Binder substitutions at the surface of a YCII-related domain-containing protein

The surface that the binder covers on its target, a YCII-related domain-containing protein, combines exposed nonpolar side chains with several acidic residues, a lysine and accessible stretches of backbone. A 63-residue minibinder lays two helices across it. All structures and outcomes described here come from model predictions, and none from experiment.

Target sequence: MAKFLLLMNYGGTTNCDTPIDQWAPEDIKNHLDFQQALGKELADNGELVDAQGLAGPDLAKNVVFTGTGAPVVTDGPFPESKELLAGYWMVDTTLERALEIAATASAAPGPGGVPVGQRIEVRELMSAPAAPDL

Starting binder sequence: STESVVSPQMKFFIRLMELYAEQLADPGLAPQKRERFQRLYDKAAAILALLIEDEKERVRAAQ

Predicted complex (target, then binder):
């Protein structure tokens, strides 16, 4: 048993060329209903640790300390980056089961009910290092 | 009487609408960004309306 992050990025849908912010509201709602049903299944099985959707790229901020002065803060969207996080699942299970969950999540419906083929990056959560004495 | 329940999905879109409204309240917002945030606000409102209708149907069906 270990904890895994299942990471979903914007633009990671292999079966859907339409960005989600252009979908009809009903299609977005159906997509969210699928995600909610999956979350309930994982919770009922004792596998769900956490799951969150993030605010979209237009609301994102990027902060960089460049070595002197005030840090540089920039607004999204970040067109040069294709790896902006949209949301995640955190599950406590086996790797094999985590891959099965990811496969299910990847098949969430898009426009017309067609599975979007969301690419999902599965990453094990490692032990946190000891808190620094700072 | 039956009272409306604010689901986690409803809270998500309510918060998005608040954030978009905050952007739209900035008089310095560029016109193209204003159009973009207005469309996003309107989309979030439409999704929220669908979520509210689902809750009303669920409550009605439970009576």
């Amino acid at each position: 048993m270990a904890k895994f992050l299942l990471l979903m990025n914007y633009g990671g849908t292999t079966n859907c060329d339409t960005p989600i912010d252009q979908w009809a509201p009903e299609d977005i709602k159906n997509h969210l209903d699928f995600q909610q049903a999956l979350g309930k299944e994982l919770a009922d099985n004792g596998e769900l640790v956490d799951a969150q959707g993030l605010a979209g790229p237009d609301l994102a901020k990027n902060v960089v300390f460049t070595g002197t002065g005030a840090p540089v803060v920039t607004d999204g969207p970040f067109p040069e980056s294709k790896e902006l996080l949209a949301g995640y699942w955190m599950v406590d299970t086996t790797l094999e089961r985590a891959l099965e969950i990811a496969a299910t999540a990847s098949a969430a419906p898009g426009p017309g009910g067609v599975p979007v083929g969301q690419r999902i990056e599965v990453r094990e959560l490692m032990s946190a290092p000891a808190a620094p004495d700072l | 009487s039956t009272e409306s329940v604010v689901s986690p999905q409803m809270k998500f879109f309510i918060r998005l609408m608040e954030l978009y409204a905050e952007q739209l309240a900035d008089p310095g917002l560029a016109p193209q960004k204003r159009e973009r945030f207005q469309r996003l606000y309107d989309k979030a409102a439409a999704i929220l309306a669908l979520l509210i209708e689902d809750e009303k149907e669920r409550v009605r069906a439970a009576q």

The binder's first helix runs from target Leu32 and Gln36, past target Gly53, Leu54 and Ala55, to target Leu59. Its second helix meets the target's acidic Asp21 and Asp58, crosses target Pro25 and Ile28, and reaches target Lys29. Each round makes substitutions in the best binder so far, called the baseline, and compares the variant with it.

1. In the presence of leucine 40 to arginine and leucine 51 to glutamine, predicted binding appears diminished. Arg40 forms salt bridges with target Asp21 and Asp58, but binder Arg36 loses its own bridge to Asp21, so the arginines may compete. Gln51 only grazes target Lys29, and some packing against target Ala55 and Leu59 disappears. Neither substitution can be blamed alone, and the starting design remains the baseline.

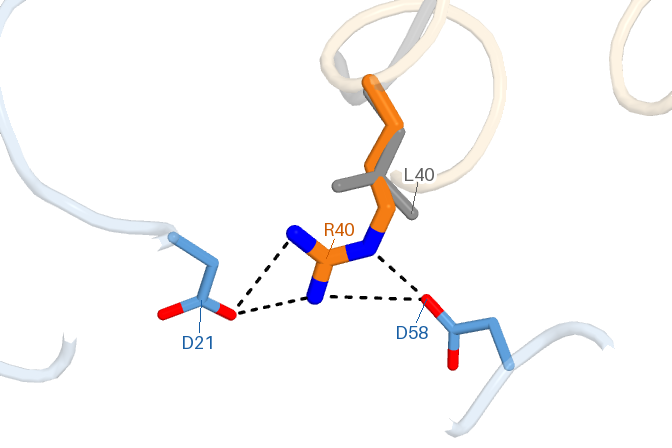
Leucine 40 to arginine near target Asp21 and Asp58, with the old side chain gray, the new one orange and target residues blue. These views use one predicted model apiece and draw its polar contacts as dashes; the text follows the consensus of the predictions, so the two can differ.

2. Let's talk about leucine 19 to methionine. It is predicted to leave binding about the same. Leu19 rests against target Leu59, and the longer, more flexible methionine keeps that contact while also reaching target Ala55. An added contact need not improve a design, and the baseline keeps its leucine.

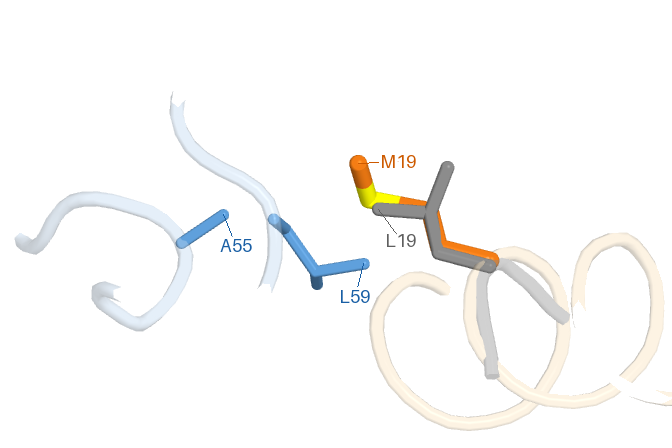
Leucine 19 to methionine, with target Ala55 and Leu59.

3. Binding is examined for tyrosine 20 to arginine with isoleucine 47 to tryptophan, and the predicted result is a large loss. In the baseline, Tyr20 lies against target Leu59, and Ile47 against target Pro25 and Ile28. The variant cannot be placed reliably on the target and is dropped. Tryptophan may be too bulky here, or arginine a poor partner for leucine, but their effects cannot be separated.

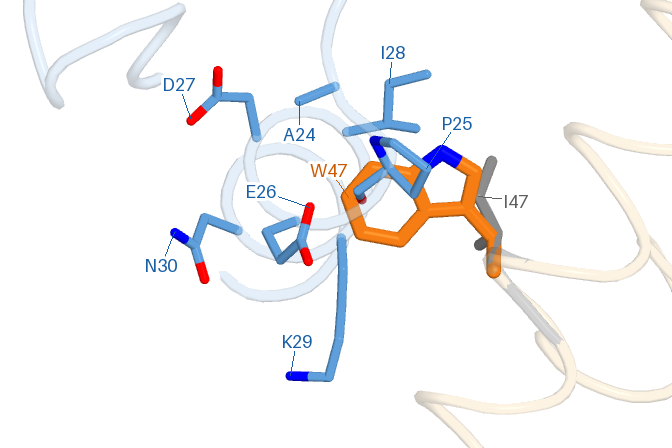
Isoleucine 47 to tryptophan, overlaid on the baseline pose near target Pro25, Ile28 and Lys29.

4. With arginine 36 changed to tyrosine, modelled binding appears diminished. Tyrosine still touches target Asp58, but its neutral ring cannot replace the arginine's salt bridges to target Asp21 and Asp58. Positive charge probably matters beside this acidic pair, and Arg36 stays.

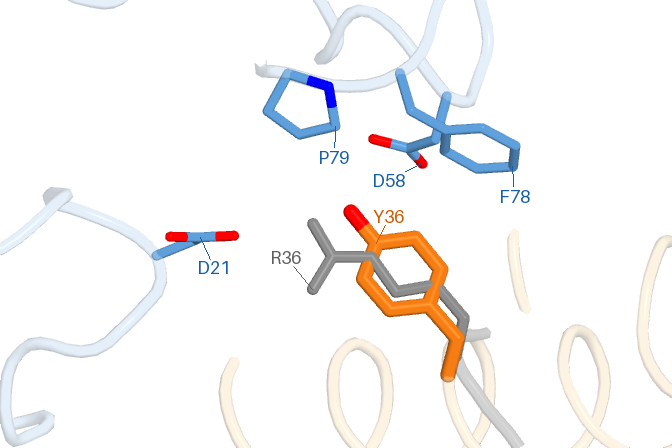
Arginine 36 to tyrosine, with target Asp21, Asp58, Phe78 and Pro79.

5. Consider arginine 39 to tyrosine. It is predicted to help binding. Arg39 has no lasting contact with the target, whereas tyrosine makes a hydrogen bond to the backbone of target Asp21. The rigid ring plausibly holds its hydroxyl in place better than a flexible arginine holds its tip. Binder Gln9 also gains a hydrogen bond to target Gln36. Tyr39 enters the baseline.

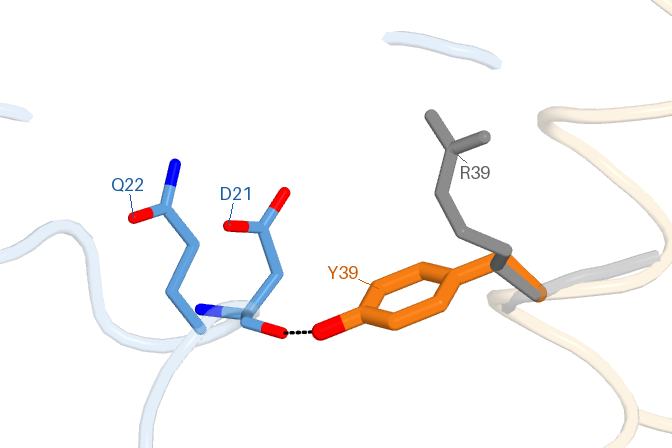
Arginine 39 to tyrosine, with target Asp21 and Gln22.

6. For phenylalanine 12 to tryptophan with lysine 33 to alanine, the computed result is a loss of binding relative to the baseline. Trp12 keeps the contacts with target Gly53 and Leu54 and adds a hydrogen bond to the Gly53 backbone. However, Ala33 gives up the lysine's faint contact with target Asp75 and Gly76, and binder Gln9 loses its packing against target Leu32. The pair is set aside, with the tryptophan's own effect unresolved.

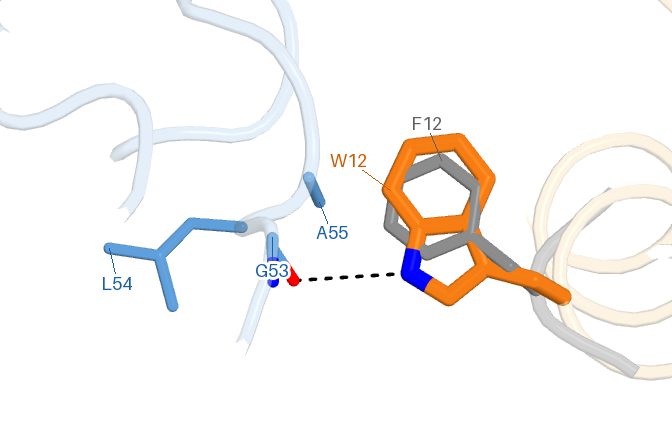
Phenylalanine 12 to tryptophan, with target Gly53, Leu54 and Ala55.

7. In the presence of lysine 33 to leucine, predicted binding appears weaker. Lysine only brushes target Asp75 and Gly76, and leucine makes no persistent contact. Charges attract without close packing, so a lost attraction to Asp75 could explain this result and contribute to the previous one. Lys33 is retained.

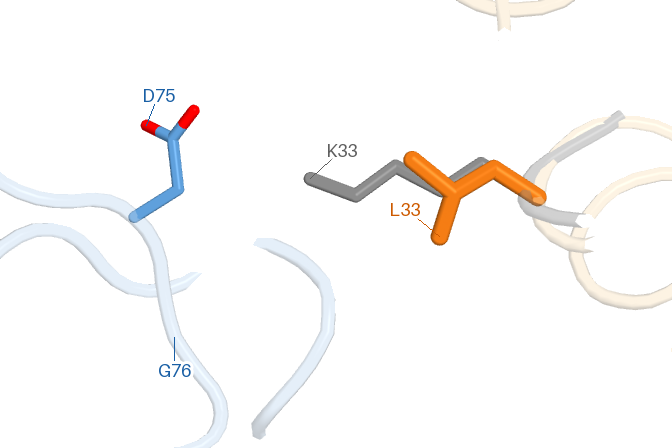
Lysine 33 to leucine, with target Asp75 and Gly76.

8. Let's turn to leucine 50 to arginine. It is expected to hurt binding severely. Leu50 lies across target Pro25, Glu26 and Lys29, while the arginine variant has no dependable bound arrangement. Although Glu26 offers an opposite charge, losing nonpolar packing and placing a positive group near Lys29 probably outweigh that attraction. Leu50 stays.

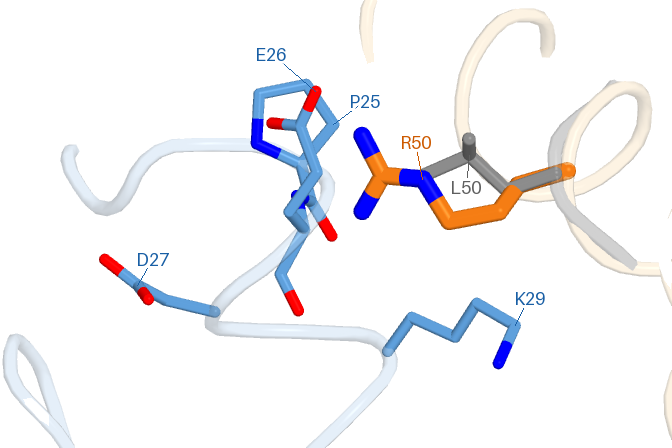
Leucine 50 to arginine, overlaid on the baseline pose near target Pro25, Glu26 and Lys29.

9. Binding is examined for isoleucine 47 to valine, and the predicted result is a gain over the baseline. Valine is one carbon smaller but still covers target Pro25 and Ile28. Binder Leu40 now reaches target Asp21, while binder Lys43 loses its hydrogen bond to that residue's backbone. The smaller branched side chain may let the helix settle more comfortably. Val47 is carried forward alongside Tyr39.

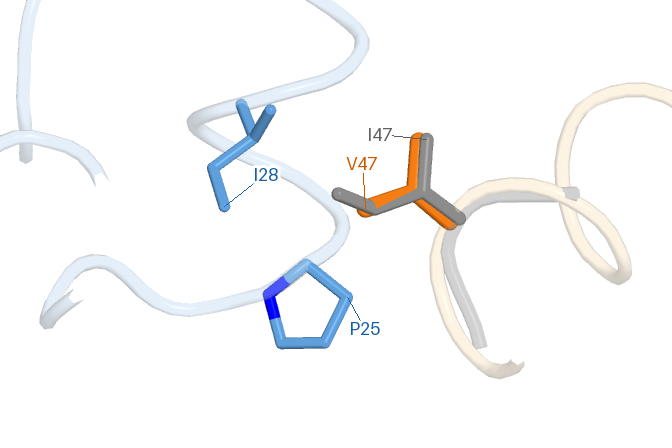
Isoleucine 47 to valine, with target Pro25 and Ile28.

10. With phenylalanine 13 to tyrosine and lysine 43 to leucine, modelled binding appears greatly diminished. In the baseline, Phe13 touches target Leu32, while Lys43 lies along target Pro25 and Ile28 and hydrogen-bonds to the backbone of target Trp23. Leucine's side chain cannot make that bond, and tyrosine may bring a hydroxyl into nonpolar surroundings. Either could matter, but the variant's placement is too uncertain to tell, and neither is kept.

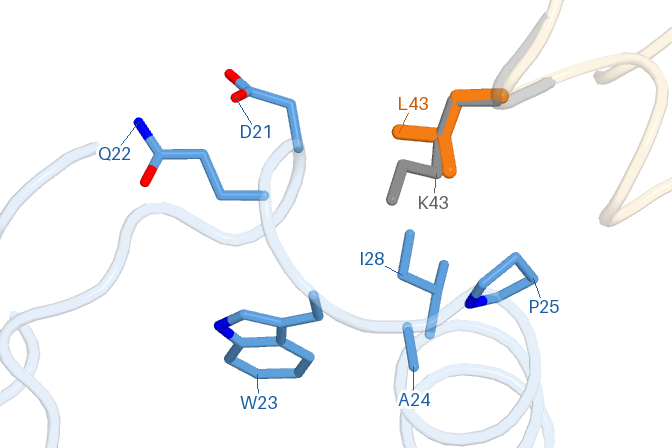
Lysine 43 to leucine, overlaid on the baseline pose near target Trp23, Pro25 and Ile28.

11. Take leucine 16 to methionine with leucine 51 to valine. Together they leave predicted binding essentially unchanged. Met16 loses the contact with target Ala55, while Val51 still meets target Lys29. Elsewhere, binder Gln9 gains a hydrogen bond to target Asp33 and binder Val47 reaches Lys29, but binder Phe12 leaves target Leu54. These shifts may cancel, and the baseline stands.

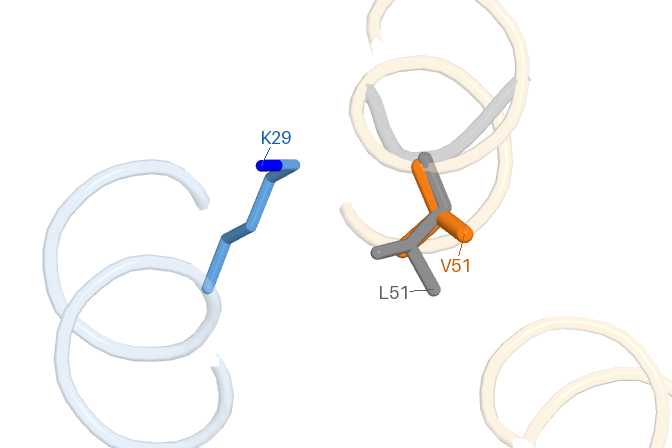
Leucine 51 to valine, with target Lys29.

12. For valine 47 to alanine, the computed result is a large loss of binding. Alanine scarcely reaches target Pro25 and no longer meets target Ile28, and binder Lys43 also comes away from Pro25. New contacts from the binder's first helix do not compensate. Position 47 seems to have a preferred size, since valine improves on isoleucine but alanine leaves too much uncovered. Val47 remains.

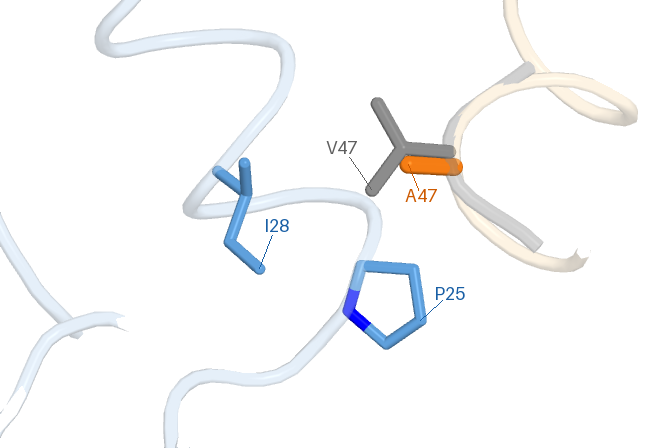
Valine 47 to alanine, with target Pro25 and Ile28.

13. In the presence of tyrosine 39 to arginine and leucine 51 to aspartate, predicted binding appears diminished. Restoring arginine removes the hydrogen bond to the backbone of target Asp21. Asp51 trades packing for a salt bridge with target Lys29, but sits near the like charge of target Asp33. Undoing round 5 could by itself explain the loss, so the aspartate's effect is unclear. Neither substitution is adopted.

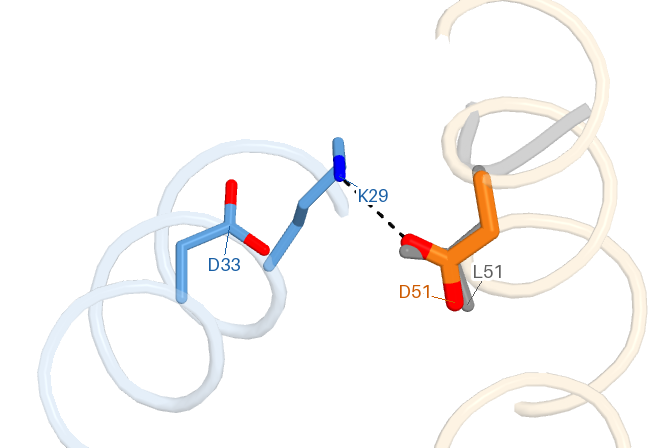
Leucine 51 to aspartate, with target Lys29 and Asp33.

14. Let's talk about aspartate 54 to tyrosine. It is predicted to hurt binding greatly. Asp54 rests against target Lys29 and forms a salt bridge with it, despite lying near target Asp33. With tyrosine, no trustworthy complex emerges. The bridge may be worth more than the nearby repulsion costs, or the ring may not fit. The baseline keeps Asp54.

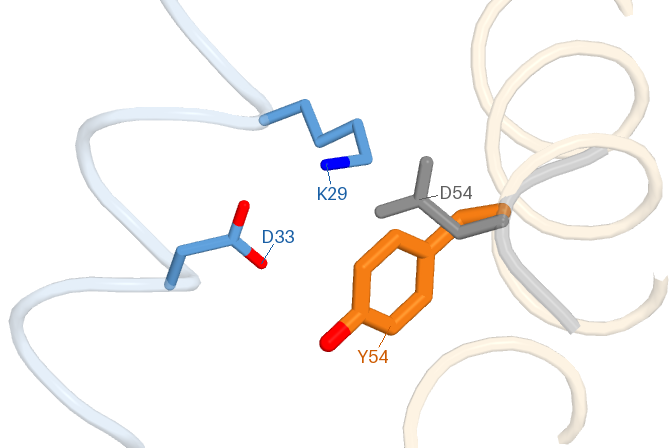
Aspartate 54 to tyrosine, overlaid on the baseline pose near target Lys29 and Asp33.

15. Binding is examined for leucine 19 to methionine with leucine 40 to valine, and the predicted result is rough parity with the baseline. Met19 again adds target Ala55, while the shorter Val40 loses target Asp21 and only skims target Asp58. Binder Tyr20 now touches and hydrogen-bonds to Asp58, and binder Gln23 meets target Leu59, perhaps making up the difference. The baseline is unchanged.

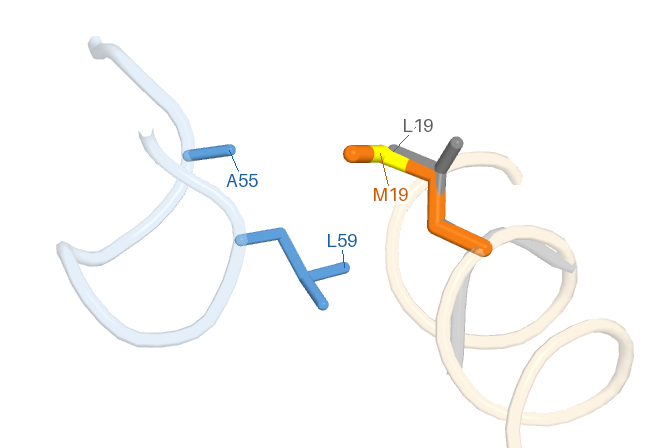
Leucine 19 to methionine, beside target Ala55 and Leu59.

16. With glutamine 9 to asparagine and phenylalanine 13 to leucine, modelled binding appears enhanced. Asn9 preserves the glutamine's packing and hydrogen bonds with target Leu32 and Gln36, and adds a backbone hydrogen bond to Gln36. Leu13 touches Leu32 as phenylalanine does. Binder Gln23 and Val47 also reach target Leu59 and Lys29, respectively. Smaller side chains of similar chemistry may allow a closer fit, though neither earns the credit alone. Both join the baseline.

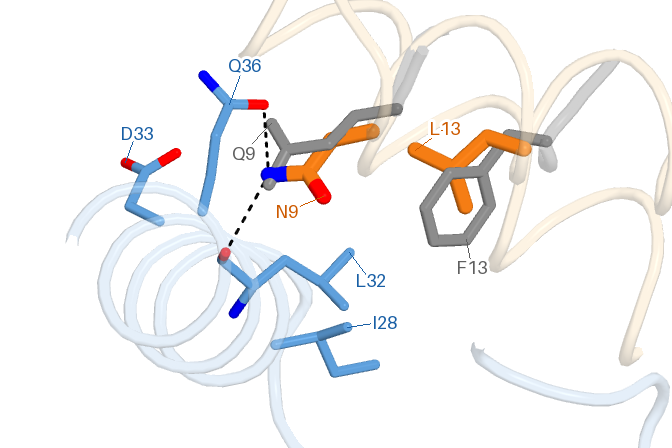
Glutamine 9 to asparagine and phenylalanine 13 to leucine, with target Ile28, Leu32, Asp33 and Gln36.

17. Consider leucine 13 to glutamate with aspartate 54 to asparagine. The pair is expected to hurt binding severely. The binder adopts a different pose, with Glu13 leaving target Leu32 to graze target Gln52 and Gly53, and Asn54 leaving target Lys29 for target Leu59. Charging a nonpolar contact while neutralizing a salt bridge plausibly removes anchors from both helices. Both substitutions are discarded.

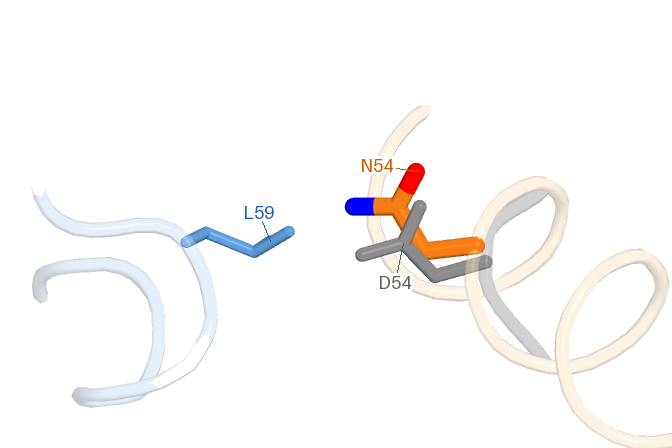
Aspartate 54 to asparagine near target Leu59, with the baseline binder overlaid on the variant's pose.

18. For arginine 36 to phenylalanine with leucine 40 to phenylalanine, the computed result is a large loss of binding. Both original residues contact target Asp21 and Asp58, and the variant finds no convincing position on the target. Losing the arginine's charge probably contributes, as in round 4, and the rings may also crowd this acidic patch. The baseline stands.

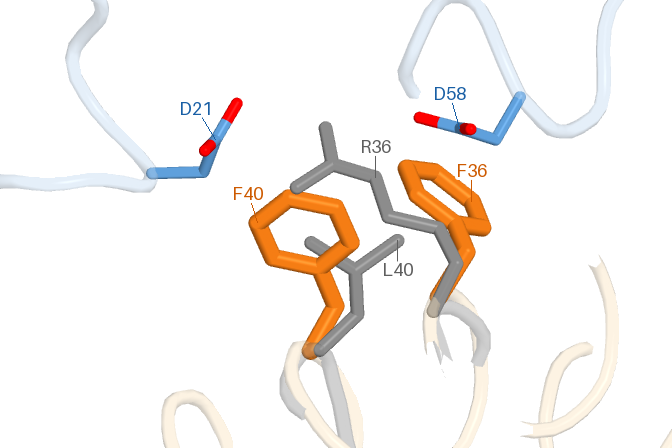
Arginine 36 and leucine 40 to phenylalanine, overlaid on the baseline pose near target Asp21 and Asp58.

19. In the presence of serine 4 to phenylalanine and leucine 51 to alanine, predicted binding appears enhanced. Position 4, in a binder loop, has no stable target contact before or after, and Ala51 retains only a trace of the leucine's contact with target Lys29. Binder Asn9 gains a hydrogen bond to target Asp33, but the contacts at the substituted positions do not explain the improvement. Both substitutions are carried forward.

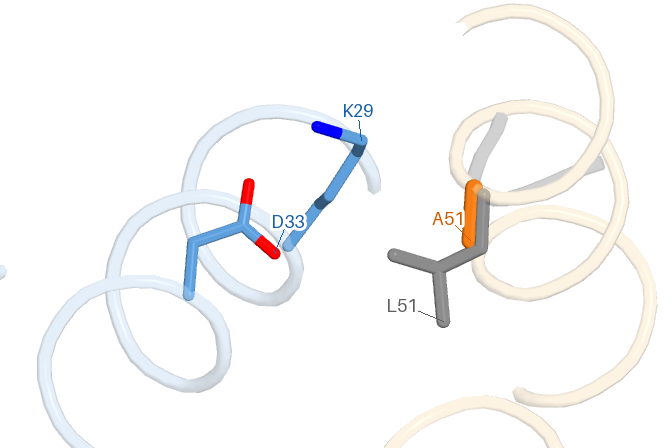
Leucine 51 to alanine, with target Lys29 and Asp33.

The best design overall is the variant from round 19. It ranks far above the start in predicted binding, and its interface is modelled with confidence. It differs from the starting binder by carrying Phe4, Asn9, Leu13, Tyr39, Val47 and Ala51.

Final binder sequence: STEFVVSPNMKFLIRLMELYAEQLADPGLAPQKRERFQYLYDKAAAVLALAIEDEKERVRAAQ

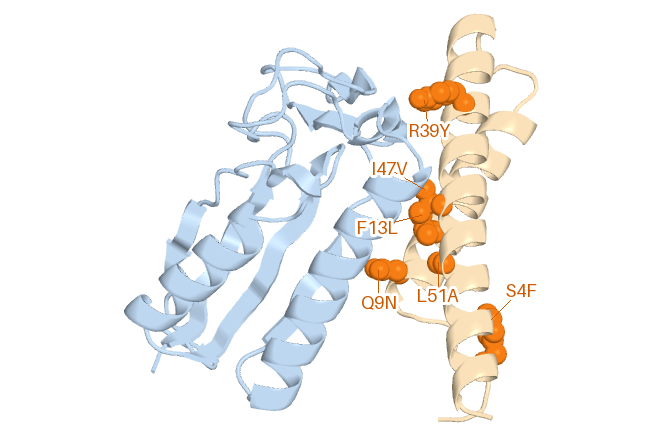
The whole final complex, with the target pale blue, the binder pale orange and the side chains that differ from the start as orange spheres.

Against this target, the predictions favor a closely fitted nonpolar center: binder Val47 and Leu50 over target Pro25 and its neighbors, and a nonpolar residue such as leucine at binder position 13 against target Leu32. Around that center they favor complementary charges, with binder Arg36 facing target Asp21 and Asp58, binder Asp54 facing target Lys29, and probably binder Lys33 near target Asp75. They also favor hydrogen bonds to the target's backbone, supplied by binder Tyr39, Asn9 and Lys43, although only Tyr39 is tested alone. Binder position 19 accepts leucine or methionine, and position 51 appears not to need a large side chain.

The predictions argue against shrinking binder position 47 to alanine, putting arginine at 50, or replacing the charges at 33, 36 and 54 with nonpolar or aromatic groups. On the weaker evidence of paired substitutions, they also disfavor tryptophan at 47, glutamate at 13, and arginine or phenylalanine at 40.